The target is a GNAT family protein from Paenibacillus, possibly a single domain of it. The binding site lies mainly along a helix near the start of the chain and the loops on either side, and the binder is a nanobody (VHH). All structures and binding effects described here are computed, not measured.

Target sequence: MIQAKGRGYGTTTLKLLVHWAFNHKDTHRLWLDVKDYNVRAQHIYEAPGFKLEGTLRDCIRTEGGFESMTIMSMLREEYKGNDSM

Starting nanobody: QVQLQESGGGLVQAGGSLRLSCTTSGLTSNDYILSWFRQAPGEEREFVGAILRSDGRSDYADSVKGRFTISRDNAKNTFYLQMNSLKTEDTAVYYCAARKIRAGFSLDEIDYWGQGTQVTVSS

This is the structural model for those sequences.
């Protein structure tokens, strides 16, 4: 896997994705799932305003056991002022 | 079948300009993030910038902001990287890439890569 260098890639693509969802679609709610152990990704999602909704416990079977998924979301009314970008 | 092909690479003096093109085929909607990456020998592949195919909104890595601009021409199925004020550290193989926008987000996910084009900036 090729690692992206610096802090630009994840935050840039997230900004573009959020912009796309709320400015070019009739979207009320944008949501995503993320492995519960992936704290870095969860922190990146919190910065633009995604909020925790819950965790799907042991929803993925793996060879080493089970993994959980955290669900995060953003509502249209929480998306303010990003058009100035 | 989605395919990406870069062109426009070459040798250029520091301070000069160069425009790269990425011709796309097989993109069935405007719901893509189109990106440029670069990789110098022995280095990790580095993000340069991205553009929404739908409306042309773009953003850039800090190292190139103000010098590089991404644009697209959907009628020609092509997007571009305009590189100005080139520096020797911009020397790299440049790759175009595409990601279909869908539910779920991965920081590392790219669906399609081009084959790369060499840009060499001489002092």
């Amino acid at each position: 896997m090729i690692q992206a260098k610096g802090r630009g890639y994840g935050t840039t693509t997230l900004k573009l994705l959020v912009h796309w969802a709320f400015n070019h679609k009739d979207t009320h709610r944008l949501w995503l799932d993320v492995k519960d152990y992936n704290v870095r990704a969860q922190h990146i999602y919190e910065a633009p305003g995604f909020k925790l909704e819950g965790t799907l416990r042991d929803c993925i079977r793996t060879e080493g056991g089970f993994e959980s998924m955290t669900i995060m979301s953003m509502l249209r009314e929480e998306y303010k002022g990003n058009d100035s970008m | 079948q989605v395919q990406l092909q870069e062109s426009g690479g070459g040798l250029v003096q520091a301070g000069g300009s160069l425009r790269l093109s990425c011709t796309t085929s097989g993109l069935t909607s405007n719901d893509y993030i189109l990106s440029w990456f670069r990789q110098a020998p022995g280095e990790e592949r580095e993000f340069v910038g991205a553009i929404l195919r739908s409306d042309g909104r773009s953003d850039y890595a800090d190292s190139v902001k103000g010098r590089f601009t991404i644009s697209r021409d959907n009628a020609k199925n092509t997007f571009y990287l305009q590189m100005n004020s080139l520096k020797t550290e911009d020397t790299a193989v440049y790759y175009c890439a595409a990601r279909k926008i869908r539910a779920g987000f991965s920081l590392d996910e790219i669906d399609y890569w081009g084959q790369g084009t060499q840009v060499t900036v001489s002092s």

Residues are numbered sequentially along each chain, not by an antibody scheme. At one end of the helix, target Y9 meets the nanobody's framework and CDR3 loop. Farther along, the CDR loops cover the hydrophobic target residues L16, L17 and W20 and make polar contacts with K15, H19, H24 and K25. Each round mutates the reference, meaning the best design so far, which at first is the starting nanobody.

## Round 1: R57P and F105V

Once R57P in CDR2 and F105V in CDR3 are in the sequence, predicted affinity is about unchanged. Proline keeps the arginine's contact with target H19 but loses L16, while valine still reaches target L17. Binder I33 gains target T13, and binder D59 loses its packing against T12. These small exchanges may cancel out. Neither mutation is kept.

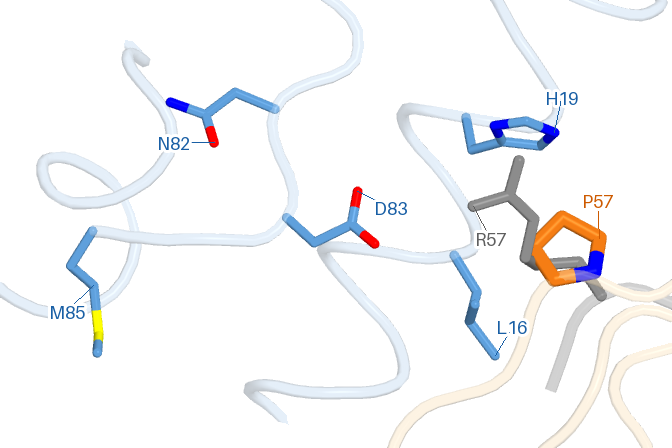
R57P near target L16 and H19, with the old side chain gray, the new one orange and target residues blue. Each close-up shows one of several predicted models, with close polar atoms joined by dashes; the description keeps to bonds found in a majority of the models.

## Round 2: I33R and L107V

Think of I33R in CDR1 with L107V in CDR3 as a downgrade to predicted binding. In the reference, I33 rests on target L16 and L107 on target G10. The variant cannot be placed reliably, so its contacts are unknown. A charge beside a hydrophobic patch could be costly, as could a shorter side chain at 107. Both are dropped.

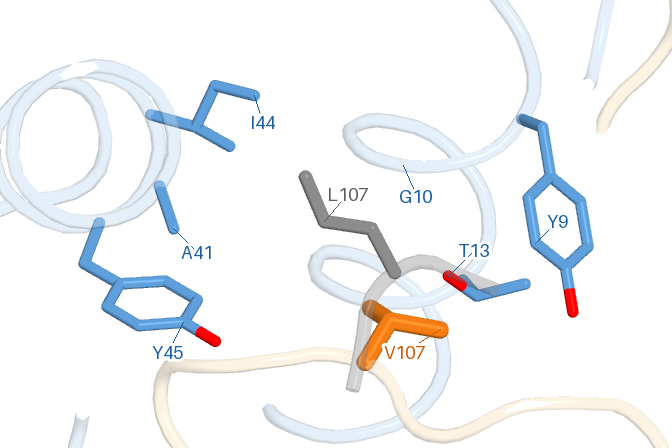
L107V overlaid on the reference pose, near target G10, A41, I44 and Y45.

## Round 3: I33L and L52M

With I33L in CDR1 and L52M in CDR2 introduced, modelled affinity holds roughly steady. L33 adds target T13 to its L16 contact, while M52 keeps target L16 and W20 but loses H19. Binder R57 leaves target L16, and CDR3 gains packing on target L30 and backbone hydrogen bonds to W31. Extra contacts need not mean a better design, and the reference stays.

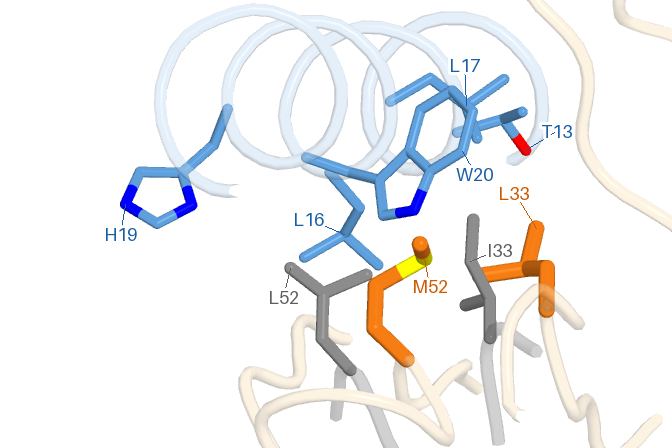
L52M and I33L beside target T13, L16, H19 and W20.

## Round 4: L52F and S54R

After L52F and S54R in CDR2, computed affinity is lower. L52 originally sits against target L16, H19 and W20, and S54 only grazes target W20 and H24. No dependable pose emerges for the variant. Two larger side chains may crowd this end of the helix, and the pair is discarded.

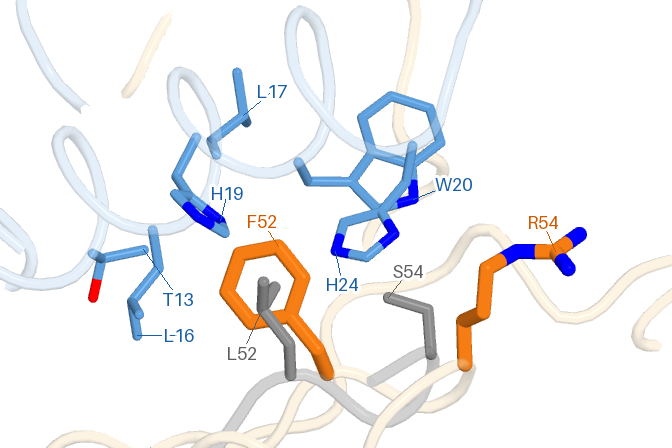
L52F and S54R near target L16, H19, W20 and H24.

## Round 5: L52I and D59N

Once CDR2 carries L52I and D59N, affinity is expected to be lower. In the reference, D59 touches target T12 and forms a salt bridge with target K15. Asparagine removes that negative charge, while isoleucine moves the branch at 52 closer to the backbone. Either could matter, but the variant's placement is uncertain. Neither is kept.

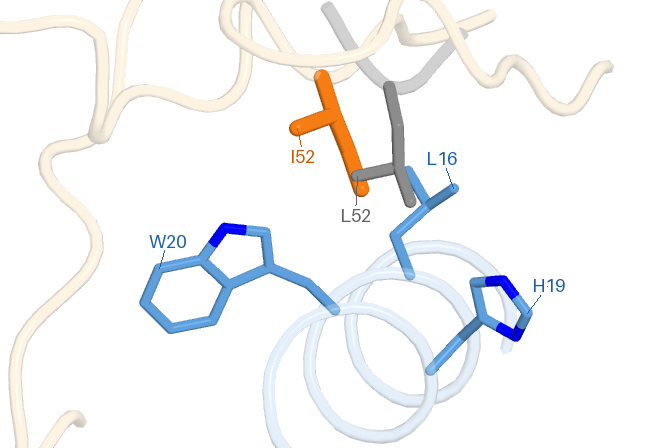
L52I with target L16, H19 and W20.

## Round 6: L52S and D59Y

Think of L52S with D59Y as a predicted step down in binding. Serine offers little hydrophobic surface to target L16 and W20, and tyrosine cannot replace the salt bridge to target K15. These are inferences from chemistry, since the modelled complex is unreliable. The reference stands.

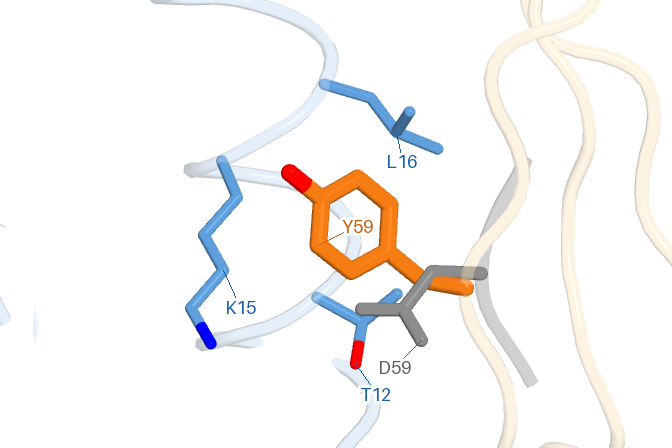
D59Y beside target T12, K15 and L16.

## Round 7: D31R and F105V

With D31R in CDR1 and F105V in CDR3 introduced, predicted affinity stays about level. R31 still leans on target W20 but loses the aspartate's hydrogen bond to it and the salt bridge to target K25. V105 keeps target L17. Those polar bonds appear dispensable in this pairing, though the mutations are not adopted.

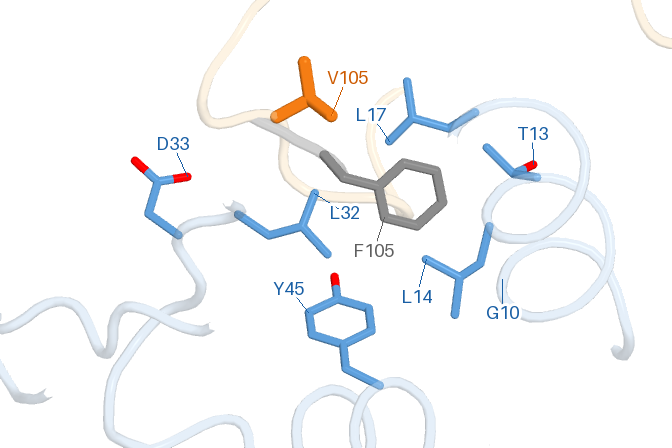
F105V among target T13, L14, L17 and L32.

## Round 8: I101M

After I101M in CDR3, modelled affinity is about the same. Methionine lies against target L17 and W20 just as isoleucine does, suggesting that this spot accepts aliphatic side chains of different shapes. The reference keeps I101.

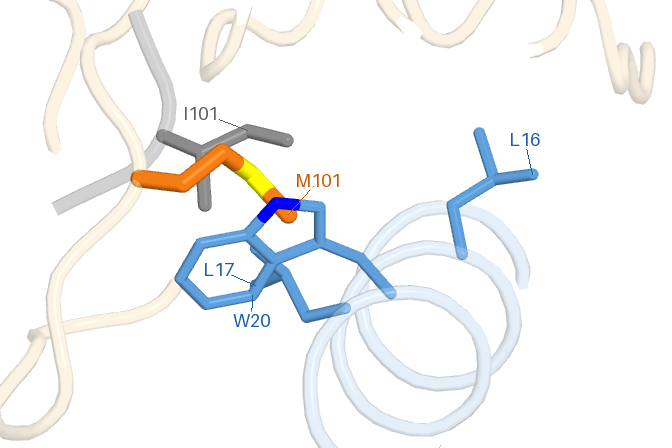
I101M next to target L16, L17 and W20.

## Round 9: D59L and L107F

Once D59L in CDR2 and L107F in CDR3 are in place, predicted affinity is lower. Leucine cannot pair with the charge of target K15, and phenylalanine puts a bulky ring where L107 meets target G10. With two changes and no trustworthy pose, the cause stays open. Both are set aside.

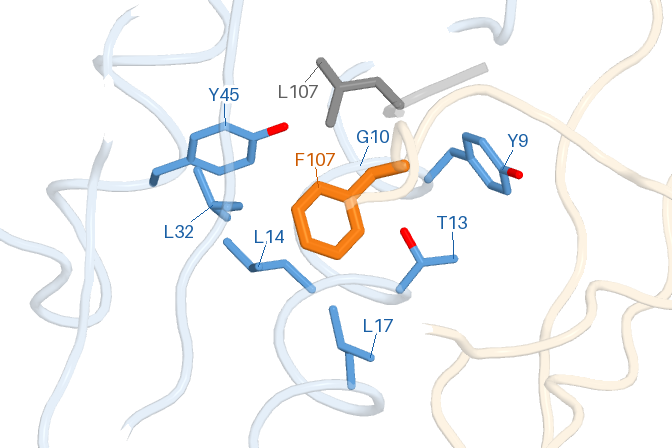
L107F overlaid on the reference pose, near target Y9, G10, T13 and Y45.

## Round 10: S54I

Think of S54I in CDR2 as an upgrade to predicted binding. Where serine only brushes target W20 and H24, isoleucine settles against H24. This mutation comes alone, so the gain is its own, probably because a larger nonpolar side chain covers more of the histidine ring. The variant becomes the reference.

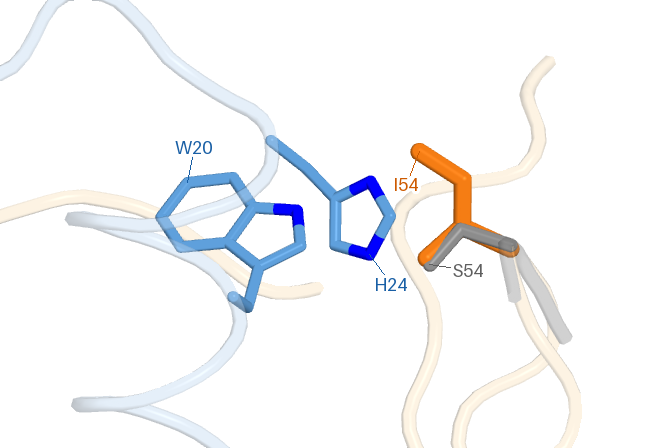
S54I beside target W20 and H24.

## Round 11: A50F and D59Y

With A50F and D59Y introduced in CDR2, computed affinity falls sharply. The small A50 lies just within reach of target T12 and L16, and D59 pairs with target K15. Two aromatic rings may overfill this space while also removing the salt bridge, though there is no reliable structure to confirm it. Both are dropped.

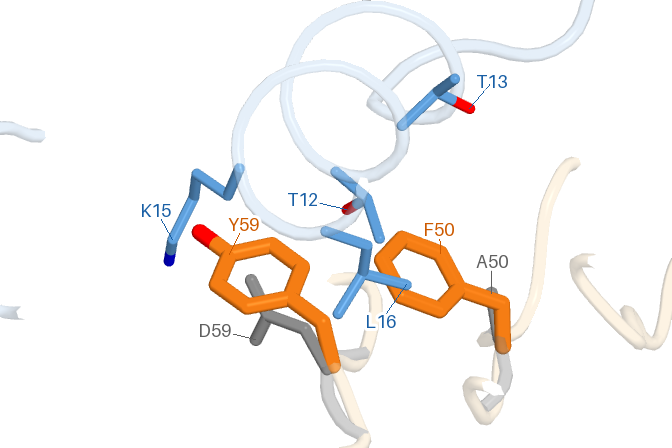
D59Y and A50F overlaid on the reference pose, near target T12, K15 and L16.

## Round 12: R57L and F105W

After R57L in CDR2 and F105W in CDR3, predicted affinity is higher. Leucine keeps the contacts with target L16 and H19 without arginine's charge. Tryptophan holds target T13 and L17, as phenylalanine does in the reference, and also reaches target L32. Binder L52 meanwhile loses target L16. Better hydrophobic coverage is a plausible reason, but neither mutation can take the credit alone. Both join S54I in the reference.

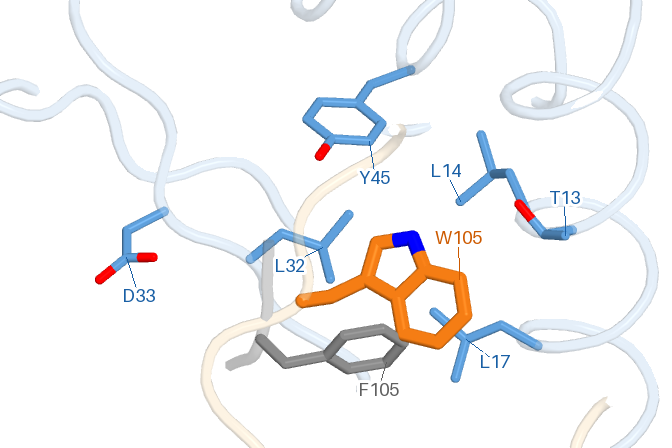
F105W among target T13, L14, L17 and L32.

## Round 13: S35D

Once S35D is in CDR1, expected affinity is essentially unchanged. Serine and aspartate alike only skim target Y9. Elsewhere the binder gains hydrogen bonds to target K5 and T12 and packing against Y9, while binder I33, W105 and L107 lose target T13, L32 and G10, respectively. The shifts may balance, and S35 stays.

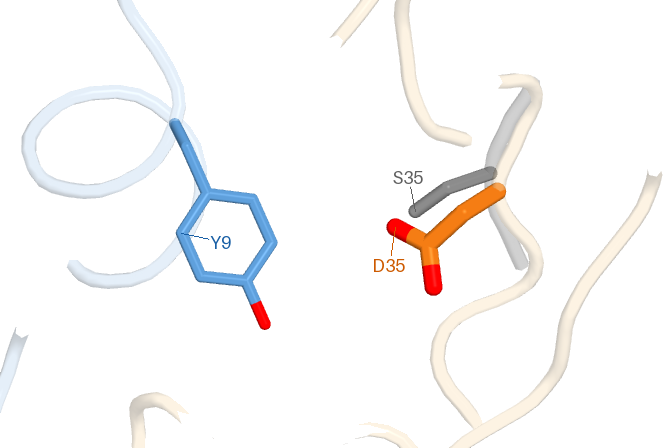
S35D near target Y9.

## Round 14: L52F

Think of L52F, now alone, as a large downgrade to modelled binding. In this reference L52 rests on target W20. Phenylalanine touches target H19 and H24 as well, while binder W105 loses target L32. The ring may win its extra contacts by disturbing the fit elsewhere. Leucine is retained.

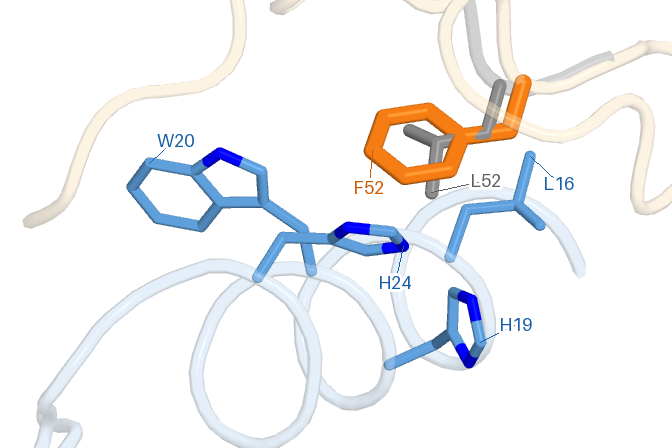
L52F with target L16, H19, W20 and H24.

## Round 15: L52W

With L52W introduced, predicted affinity drops steeply. The variant has no convincing pose, so the fate of the contact with target W20 is unknown. Together with L52F, this suggests that the space under CDR2 is too tight for a rigid aromatic ring. The reference is unchanged.

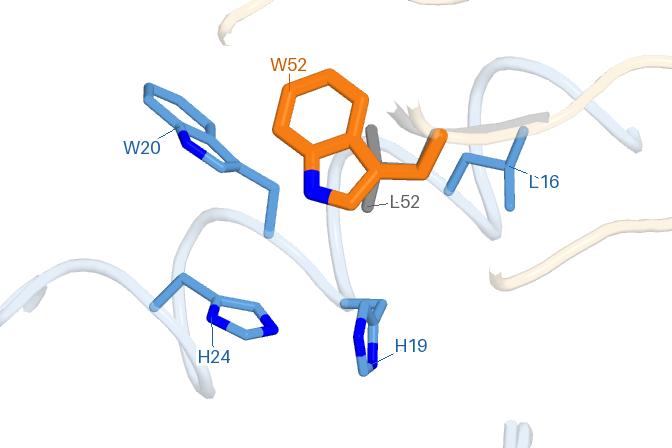
L52W near target L16, H19, W20 and H24.

## Round 16: E109G and I110V

After E109G and I110V in CDR3, computed affinity is higher. Position 109 hydrogen-bonds to target Y9 through its backbone, so glycine preserves that bond, and valine lies against Y9 as isoleucine does. These unchanged contacts do not explain the gain, although less bulk or charge might help the loop settle. Both mutations enter the reference.

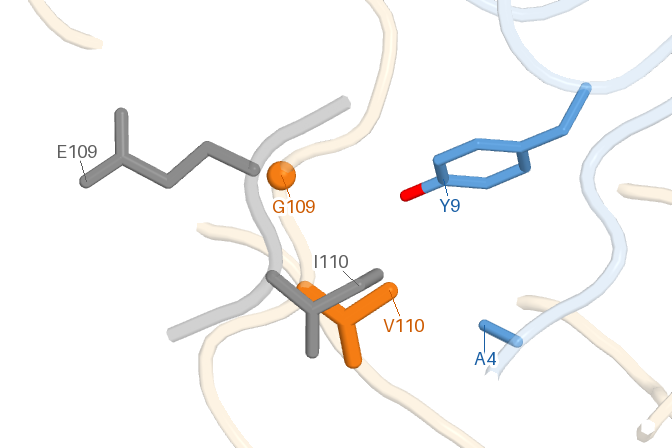
I110V and E109G beside target A4 and Y9.

## Round 17: I101Q and D108I

Once I101Q and D108I are in CDR3, predicted affinity is much lower. Q101 still meets target W20, but with a polar side chain. I108 makes only glancing contact with target Y9, like the aspartate, and with target I2. Binder L52 gains target L16 and H19, yet binder L107 loses target A41 and I44, and framework W113 loses target A4. CDR3 may sit less well, and the pair is rejected.

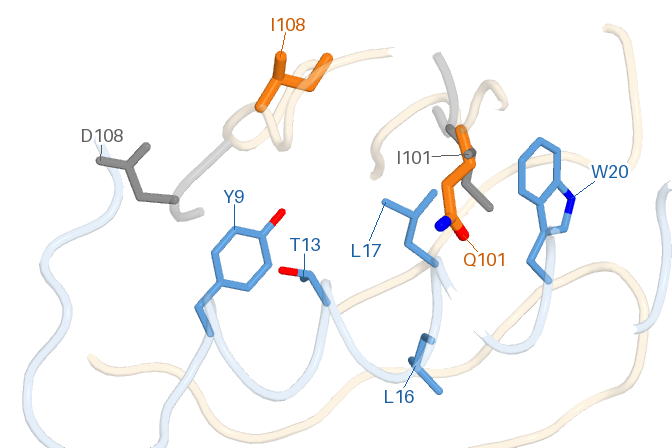
I101Q and D108I with target Y9, L16, L17 and W20.

## Round 18: R99M

Think of R99M in CDR3 as a major setback for predicted binding. Arginine only lightly touches target Y9 and T13, and methionine just grazes Y9. However, binder W105 loses target L32, and binder L107 trades target A41 and I44 for L14. R99 may support the loop's shape despite making little direct contact, and it stays.

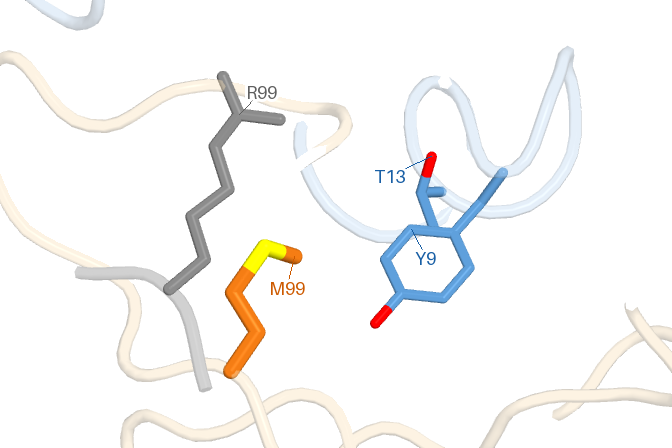
R99M near target Y9 and T13.

## Round 19: L57K and I101Y

With L57K in CDR2 and I101Y in CDR3 introduced, modelled affinity falls a long way. K57 keeps target L16 and H19, and Y101 adds target L16 and L17 to W20. Binder L52 shifts from target W20 to L16 and H19, and binder W105 loses target T13 and L17. The tyrosine may displace its neighbours, though the lysine could also contribute. Neither is kept.

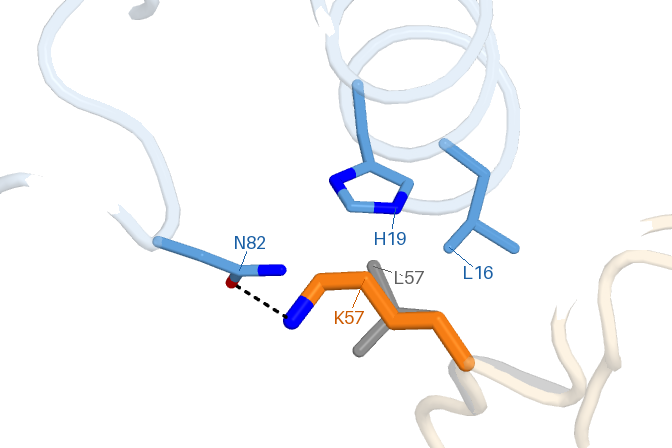
L57K beside target L16, H19 and N82.

## The resulting design

The best design is the reference from round 16, carrying S54I, R57L, F105W, E109G and I110V. It is predicted to bind far better than the starting nanobody, and its interface is modelled with confidence.

Final nanobody: QVQLQESGGGLVQAGGSLRLSCTTSGLTSNDYILSWFRQAPGEEREFVGAILRIDGLSDYADSVKGRFTISRDNAKNTFYLQMNSLKTEDTAVYYCAARKIRAGWSLDGVDYWGQGTQVTVSS

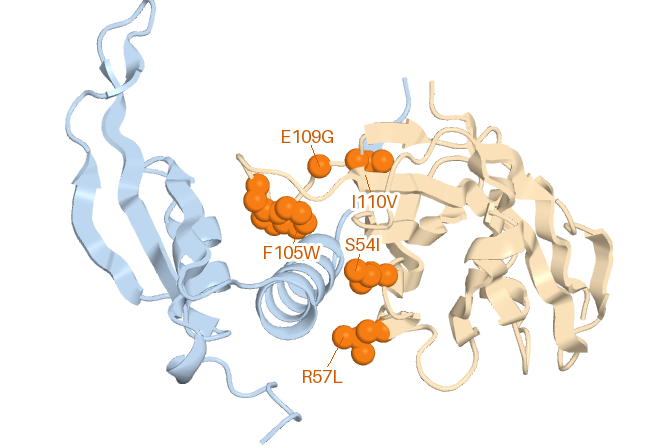
The whole final complex, with the target pale blue, the binder pale orange and the side chains that differ from the start as orange spheres.

## What this target wants

The predictions favor hydrophobic coverage along the helix, with each side chain sized to its space. Binder I54 against target H24 is the one gain traced to a single mutation. Binder L57 on target L16 and H19 is favored together with W105 on target T13, L17 and L32. Medium aliphatic side chains suit binder positions 33, 52 and 101, around target L16 and W20, and position 107, against target G10, A41, I44 and Y45.

Around target Y9, the favored arrangement pairs the small binder residues G109 and V110 with the framework rings F37 and F47. The best design also retains polar contacts from binder D55 to target H19 and H24, and from binder D59 to target K15. F37, F47 and D55 go untested, while every replacement of D59 fares worse, though always alongside another mutation. The salt bridge from binder D31 appears less important.

The predictions argue most clearly against aromatic rings at binder position 52 and against exchanging R99 for methionine. More tentatively, because the evidence comes from paired mutations, avoid a charge at 33, bulk at 50, loss of the acid at 59, and glutamine or tyrosine at 101.